Client: The target is a DUF1492 domain-containing protein: MTVKEFLNDVRRQHARVEACKERLKEIECEVISLKSPQLGDKIQSNSVKSLDEVICRLELKRAETSREFIRLMDMQDKAETLISCEKDHDRWSVLYRRYILNQKWEKIAAEINLDLRWIYRLHGQGLVDLENTPLKATIDM

The starting nanobody, numbered sequentially like the target, is: DVQLQESGGGLVQAGGSLRLSCAASGSILSFYVLGWWRQAPGKEREFVARISRRGIISLADSVKGRFTISIDSAENTLALQMNRLKPEDTAVYYCFAFDTNGYWGQGTQVTVSS

Modelled complex:
Amino acid sequence: MTVKEFLNDVRRQHARVEACKERLKEIECEVISLKSPQLGDKIQSNSVKSLDEVICRLELKRAETSREFIRLMDMQDKAETLISCEKDHDRWSVLYRRYILNQKWEKIAAEINLDLRWIYRLHGQGLVDLENTPLKATIDM
Amino acid sequence: DVQLQESGGGLVQAGGSLRLSCAASGSILSFYVLGWWRQAPGKEREFVARISRRGIISLADSVKGRFTISIDSAENTLALQMNRLKPEDTAVYYCFAFDTNGYWGQGTQVTVSS
């Protein structure tokens, strides 16, 4: 597995965790809505049964989100160890922002105050540096 | 507004030791990454050491085995223990902290005489 492939997998896992968190919020809102009195409506026995079903989905989603988060933390430990080999400050900053902080390219450019072409160059140079480090073996384990 | 202040620099003979400290205006543990960089006269600023919140340490090849970076949570400081100092270690040493913004200290002079 190349460094680039591994670091892209870290970003994909981060996106997966964010999607899980968003879905979890949606289910939490469903629980709140089913518990809240509604103007003009009565609480019915079917609402209690529906609440039980939503609570079950909530617990399942919490467990899934926790597992995916633990996996992300493990992948980020490996990624941070690898990125720590970068001695050039600008290359290190681009790699760290991109893969540990999961920033979009435009945000990286704005925060570093460089144009996007320069950011892409630093990124490419950084990936080459990491590919040539002995610590690359860490991602194959 | 984050402020970093280095201390512990000075004049030392070759083979000697110094311990640098960097104090932050807020909690030192709030940063993702902390580090030390140095700049000799007429040269570019160069990487010395870095430590992450998770305890991942990186050192420049020129200082491996001689320098140790650590966080002193009780003192709320970043430290750099410098042993077996050489004249080529002479530089202004800068503390660096990163919490999505990068912050630099004012620097402390280290001078190693032969």
């Amino acid at each position: 597995m190349t460094v680039k492939e591994f670091l892209n997998d870290v970003r994909r896992q981060h996106a997966r965790v964010e999607a899980c968190k968003e879905r979890l919020k949606e289910i939490e809102c469903e629980v709140i809505s089913l518990k809240s009195p509604q103007l003009g409506d009565k609480i019915q026995s079917n609402s209690v049964k529906s609440l039980d079903e939503v609570i079950c989905r909530l617990e399942l989603k919490r467990a899934e989100t926790s597992r995916e988060f633990i996996r992300l933390m493990d992948m980020q430990d490996k990624a941070e160890t690898l990125i720590s080999c970068e001695k050039d400050h600008d290359r290190w900053s681009v790699l760290y922002r991109r893969y540990i902080l999961n920033q979009k390219w435009e945000k990286i450019a704005a925060e570093i105050n460089l144009d996007l072409r320069w950011i892409y160059r630093l990124h490419g140079q950084g990936l080459v540096d990491l590919e040539n480090t002995p610590l690359k073996a860490t991602i194959d384990m | 507004d984050v402020q970093l202040q280095e201390s512990g620099g000075g004049l030392v003979q070759a083979g000697g030791s110094l311990r640098l400290s960097c104090a932050a205006s807020g909690s030192i543990l709030s940063f993702y990454v902390l580090g030390w960089w140095r700049q000799a006269p007429g040269k570019e600023r160069e990487f010395v050491a870095r430590i992450s919140r998770r305890g991942i340490i990186s050192l420049a090849d020129s200082v491996k085995g001689r320098f140790t970076i650590s966080i002193d949570s009780a003192e709320n400081t970043l430290a750099l223990q410098m042993n077996r100092l050489k004249p080529e270690d002479t530089a202004v040493y800068y503390c660096f902290a990163f919490d999505t913004n990068g912050y630099w200290g004012q620097g402390t002079q280290v001078t190693v005489s032969s």

Consultant: All structures and binding effects discussed here are computed, not measured.

Client: What does the first step, Y32F/F96H, do to the nanobody?

Consultant: It is predicted to be neutral, so the starting design remains the parent sequence. Binder Phe32 rests against target Tyr96 and Leu101 just as tyrosine does, suggesting that this contact needs no hydroxyl. Replacing binder Phe96 with histidine keeps the contact with target His89 but loses Trp92.

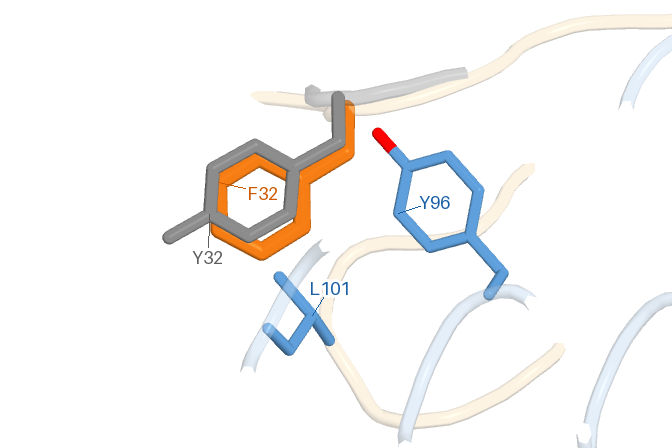
Y32F beside target Tyr96 and Leu101, with the old side chain gray, the new one orange and target residues blue. Throughout, dashed lines are the polar contacts of just the one model drawn; some don't hold up in repeat predictions, and the text doesn't count them.

Client: What about I56S/F96A?

Consultant: That variant is predicted to bind far worse. In the parent sequence, Ile56 lies against target Glu80 and Thr81, and binder Phe96 against target His89 and Trp92. Both mutations remove nonpolar bulk, which may explain why the variant has no reliable placement.

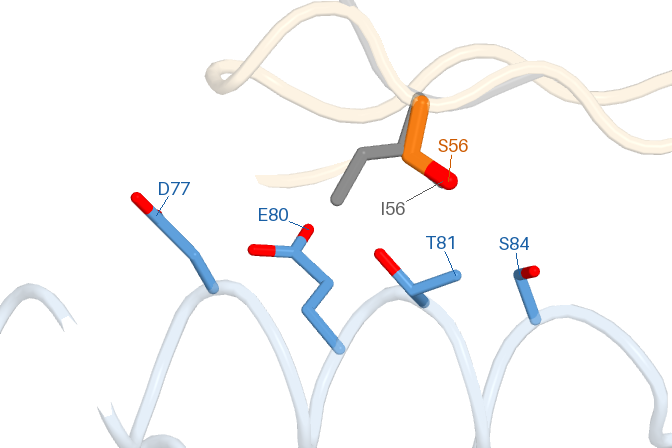
I56S overlaid on the parent's pose, near target Glu80 and Thr81.

Client: And I56S in a different pair, R54H/I56S?

Consultant: It also underperforms badly in silico, with no dependable binding mode. Binder Arg54 forms a salt bridge with target Asp77, which a shorter, mostly uncharged histidine would struggle to keep. I56S appears in both poor results, but is never tested alone.

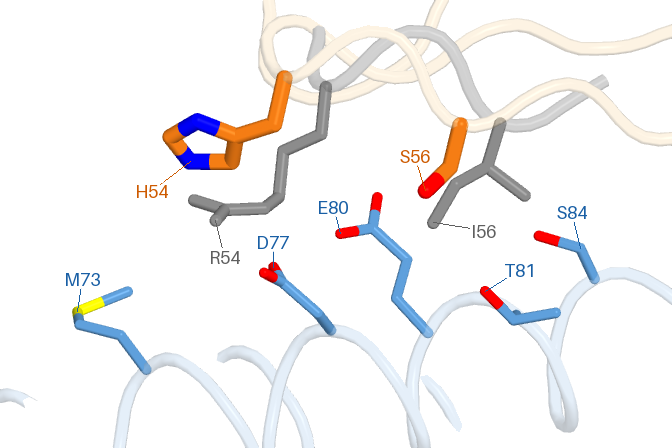
R54H/I56S with target Asp77, Glu80 and Thr81.

Client: How does R50Y/S58D fare?

Consultant: It is predicted to be strongly deleterious. Binder Arg50 hydrogen-bonds to the backbone of target Ser84 and Glu86 and leans on Trp92, while binder Ser58 also bonds to the target's Ser84 backbone. The variant's geometry is uncertain, but tyrosine probably cannot reproduce arginine's spread of donors, and aspartate may sit poorly near backbone carbonyls.

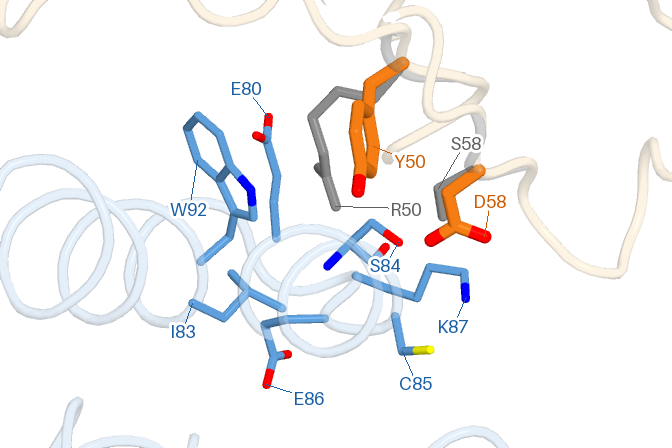
R50Y/S58D superimposed on the parent's pose, near target Ser84, Glu86 and Trp92.

Client: What happens with S52Y/R54L?

Consultant: Binding is predicted to be much worse, and no trustworthy complex emerges. Binder Ser52 hydrogen-bonds to target Glu80, where a tyrosine ring may be too bulky. Leucine, meanwhile, has no charge to replace binder Arg54's attraction to target Asp77.

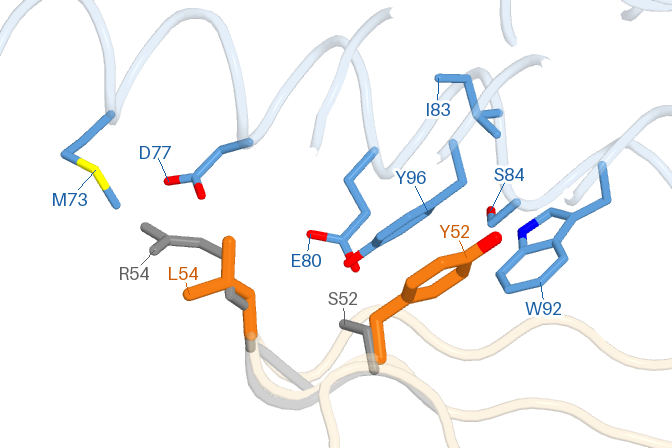
S52Y/R54L laid onto the parent's pose, beside target Asp77 and Glu80.

Client: And S52L/R54Y, at the same positions?

Consultant: This pair is predicted to bind worse, though the drop is less severe. Leucine cannot hydrogen-bond to target Glu80, and tyrosine cannot form the salt bridge to target Asp77. With neither variant placed reliably, the contacts do not explain the milder penalty.

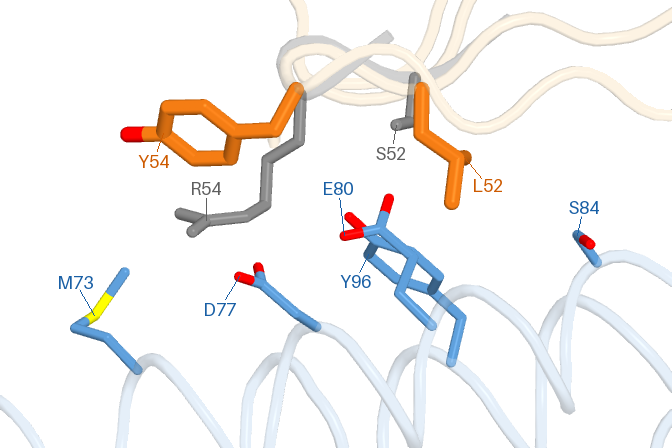
S52L/R54Y overlaid on the parent's pose, with target Asp77 and Glu80.

Client: What does Y32F/G102D give?

Consultant: It is predicted to be strongly beneficial and becomes the parent sequence. Binder Gly102 has no steady partner, whereas Asp102 hydrogen-bonds to target His89. Binder Phe32 retains its contacts with target Tyr96 and Leu101. A carboxylate suits a histidine neighbor, so the new bond is a plausible source of the gain, although neither mutation is isolated.

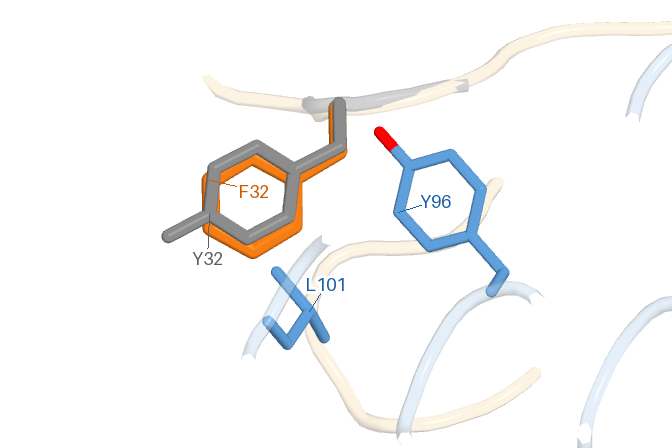
Y32F next to target Tyr96 and Leu101.

Client: From that parent, how does F32W/R54T do?

Consultant: It underperforms by a wide margin in silico and cannot be positioned with confidence. In this parent, binder Arg54 forms salt bridges with target Asp77 and Glu80 and a hydrogen bond with Gln76. Threonine lacks both the charge and the reach, and tryptophan may crowd target Tyr96 and Leu101.

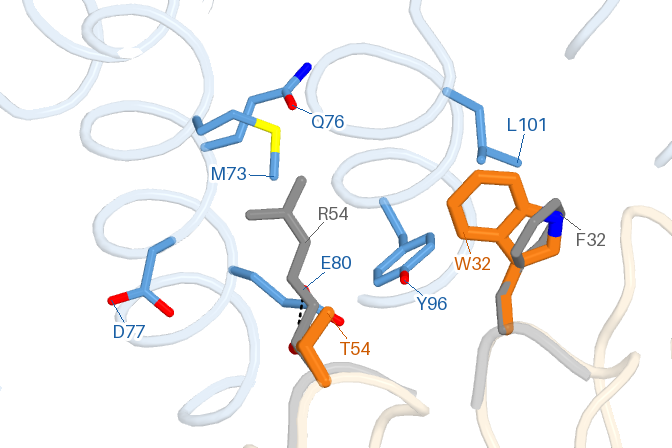
F32W/R54T with target Gln76, Asp77, Glu80, Tyr96 and Leu101.

Client: What about V33I/R50Q?

Consultant: The pair is predicted to be highly deleterious, leaving the binding mode unresolved. Binder Val33 nestles against target Trp92 and Tyr96, where an extra carbon may not fit. Glutamine can donate hydrogen bonds, but it is shorter than binder Arg50 and may miss the target backbone at Ser84 and Glu86.

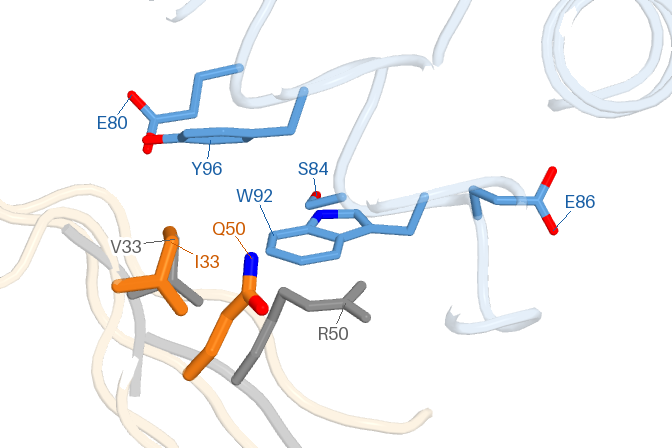
V33I/R50Q among target Ser84, Glu86, Trp92 and Tyr96.

Client: How does R50H/S58L compare?

Consultant: It is predicted to bind far worse, with no convincing arrangement on the target. Both original residues hydrogen-bond to the target backbone around Ser84. Histidine probably falls short of that stretch, and leucine has no hydroxyl to offer it.

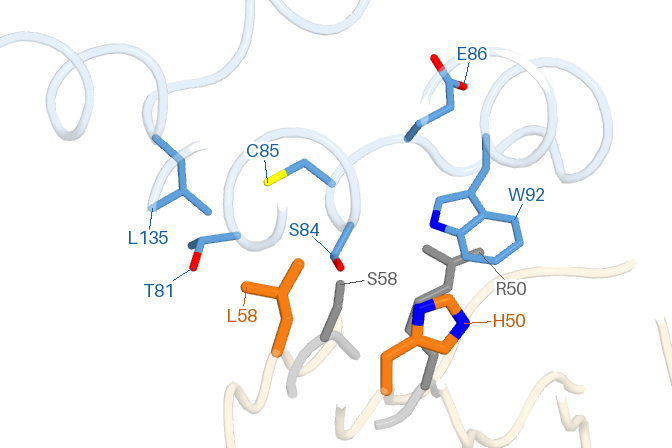
R50H/S58L near target Ser84, Glu86 and Trp92.

Client: What comes of S52G/S58A?

Consultant: This step outperforms the parent sequence in silico and is carried forward. Binder Gly52 only grazes target Glu80, giving up serine's hydrogen bond, and binder Ala58 stays against target Ser84 without bonding to its backbone. Nearby, binder Ile56 gains contact with target Asp77, while binder Arg54 loses its bond to target Gln76 and its salt bridge to Glu80.

The contacts alone do not explain the gain. Perhaps the serines' bonds barely repay the cost of stripping water from their hydroxyls, or smaller residues let the loop settle differently.

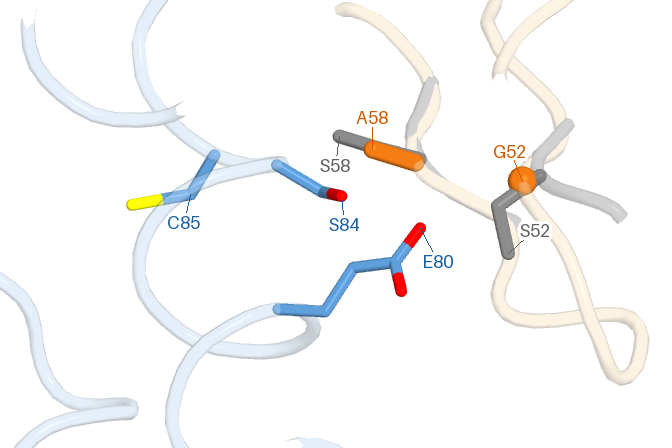
S52G/S58A beside target Glu80, Ser84 and Cys85.

Client: On that background, what does R50M/T100Y do?

Consultant: It is predicted to be very deleterious, and the complex is poorly defined. Methionine might still touch target Trp92, but cannot donate binder Arg50's hydrogen bonds. Binder Thr100 bonds to target Arg97 through its own backbone, which tyrosine could in principle preserve, so that mutation's share is unclear.

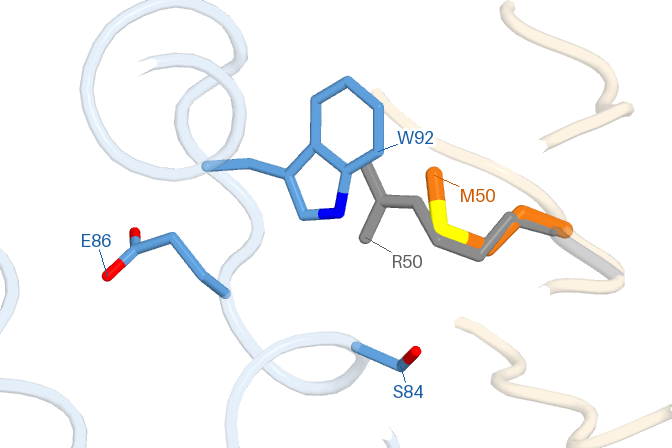
R50M superimposed on the parent's pose, with target Ser84, Glu86 and Trp92.

Client: And F32L/V33Y?

Consultant: Much worse binding is predicted, without a credible placement. Leucine removes the aromatic face that binder Phe32 presents to target Tyr96 and Leu101. Tyrosine is far larger than binder Val33 and may collide with target Trp92 and Tyr96.

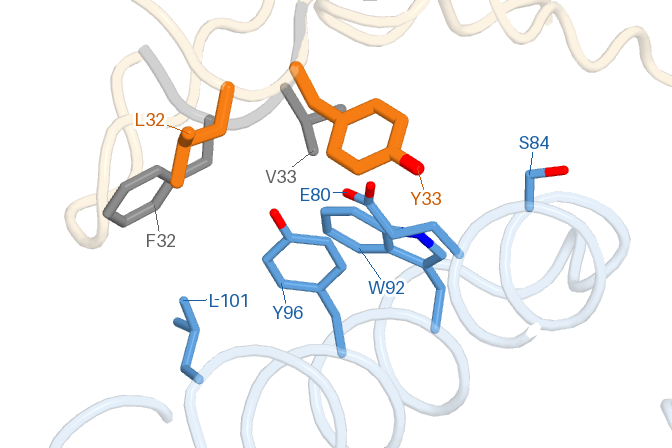
F32L/V33Y near target Trp92, Tyr96 and Leu101.

Client: How about F32Y/R54K?

Consultant: It underperforms the parent sequence in silico. Binder Tyr32 still meets target Tyr96 and Leu101, and binder Lys54 keeps the salt bridge to target Asp77, so the contacts give no clear reason. The restored hydroxyl, the loss of arginine's broad charged group, or both could carry a cost.

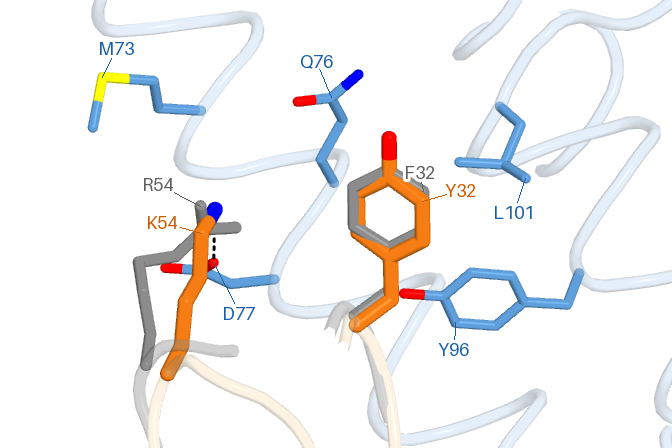
F32Y/R54K with target Asp77, Tyr96 and Leu101.

Client: What is the result for F98W/D102R?

Consultant: The variant is predicted to bind far worse, and its position is uncertain. Binder Phe98 sits among target Trp92, Tyr96, Arg97 and Leu101, a site that may be too tight for tryptophan. D102R replaces the carboxylate bonded to target His89 with a long, positive side chain that probably suits it less well.

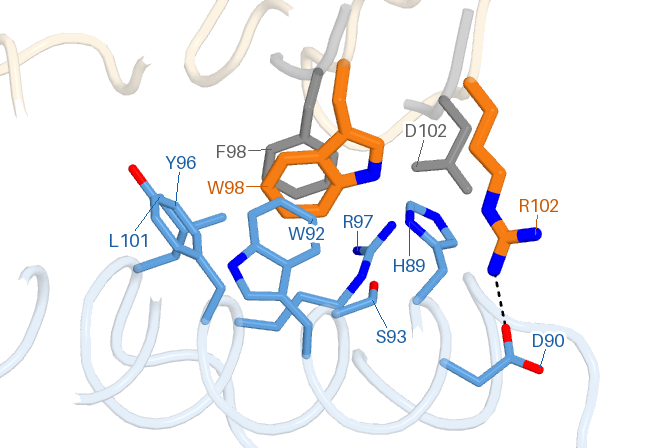
F98W/D102R among target His89, Trp92, Tyr96, Arg97 and Leu101.

Client: And R50W/I56Q?

Consultant: In silico, it underperforms heavily and yields no reliable complex. A rigid indole is unlikely to mimic binder Arg50's bonds to the target backbone. Glutamine also puts a polar group where binder Ile56 supplies hydrocarbon surface against target Asp77, Glu80 and Thr81.

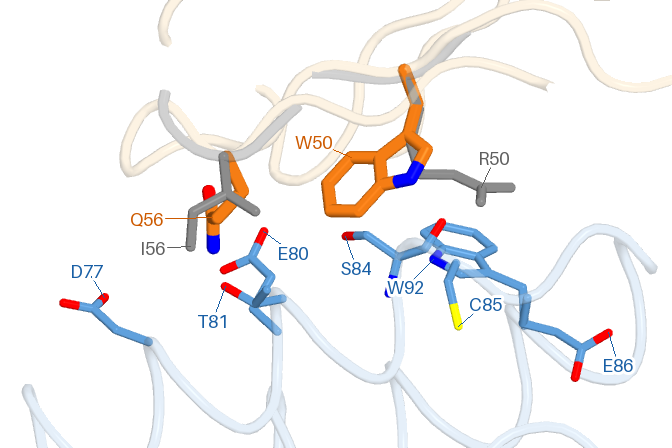
R50W/I56Q laid onto the parent's pose, near target Asp77, Glu80, Thr81, Ser84 and Trp92.

Client: What does R54K/F98Q do?

Consultant: It is predicted to be strongly deleterious, with no settled binding mode. Lysine can reach target Asp77, as in F32Y/R54K. The larger drop here may therefore reflect losing binder Phe98's ring against target Trp92, Tyr96, Arg97 and Leu101, though F98Q is not tested alone.

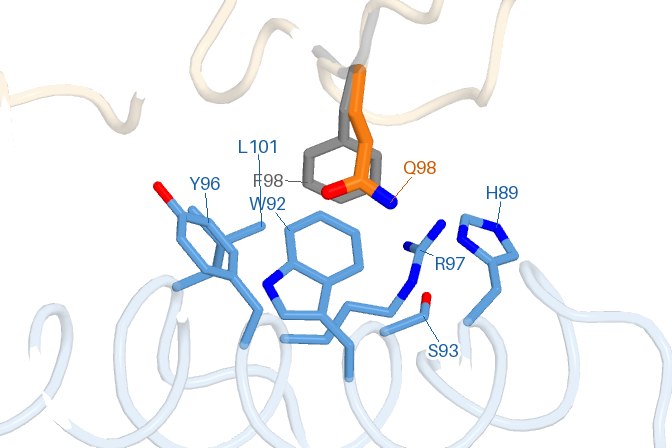
F98Q overlaid on the parent's pose, with target Trp92, Tyr96, Arg97 and Leu101.

Client: Which design comes out best overall?

Consultant: The one carrying Y32F/S52G/S58A/G102D, which has a confidently modelled interface and is predicted to bind far better than the start: DVQLQESGGGLVQAGGSLRLSCAASGSILSFFVLGWWRQAPGKEREFVARIGRRGIIALADSVKGRFTISIDSAENTLALQMNRLKPEDTAVYYCFAFDTNDYWGQGTQVTVSS

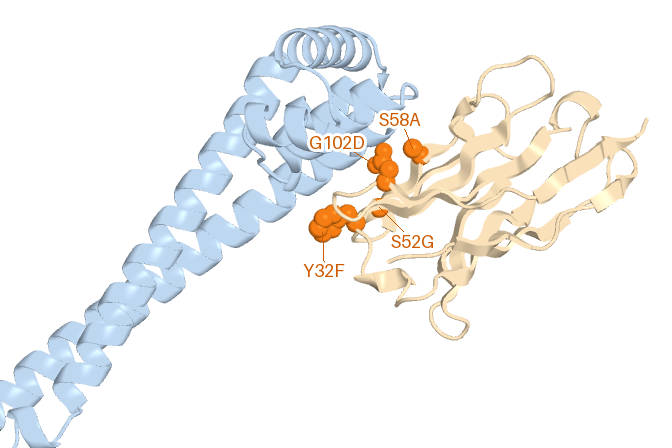
The whole final complex, with the target pale blue, the binder pale orange and side chains that differ from the start as orange spheres.

Client: What does this target want from a binder?

Consultant: The predictions favor closely fitted nonpolar residues over target His89, Trp92, Tyr96 and Leu101, supplied by binder Phe32, Val33, Phe96 and Phe98. Around that patch, they favor binder Arg50 for the target backbone at Ser84 and Glu86, binder Arg54 for target Asp77, and binder Asp102 for target His89.

The preferred CDR2 also keeps hydrophobic Ile56 and has very small residues at 52 and 58, even at the expense of hydrogen bonds. Binder Thr100 adds a backbone bond to target Arg97. In the framework, Trp37 meets target His89, while binder Phe47 and Asp61 engage target Lys87 through packing and a salt bridge, respectively.

The predictions disfavor variants that replace binder Arg50 or Arg54, enlarge positions 33 or 52, make 56 polar, exchange Phe98, or reverse the charge at 102. Because every step pairs two mutations, each single-position preference remains an inference.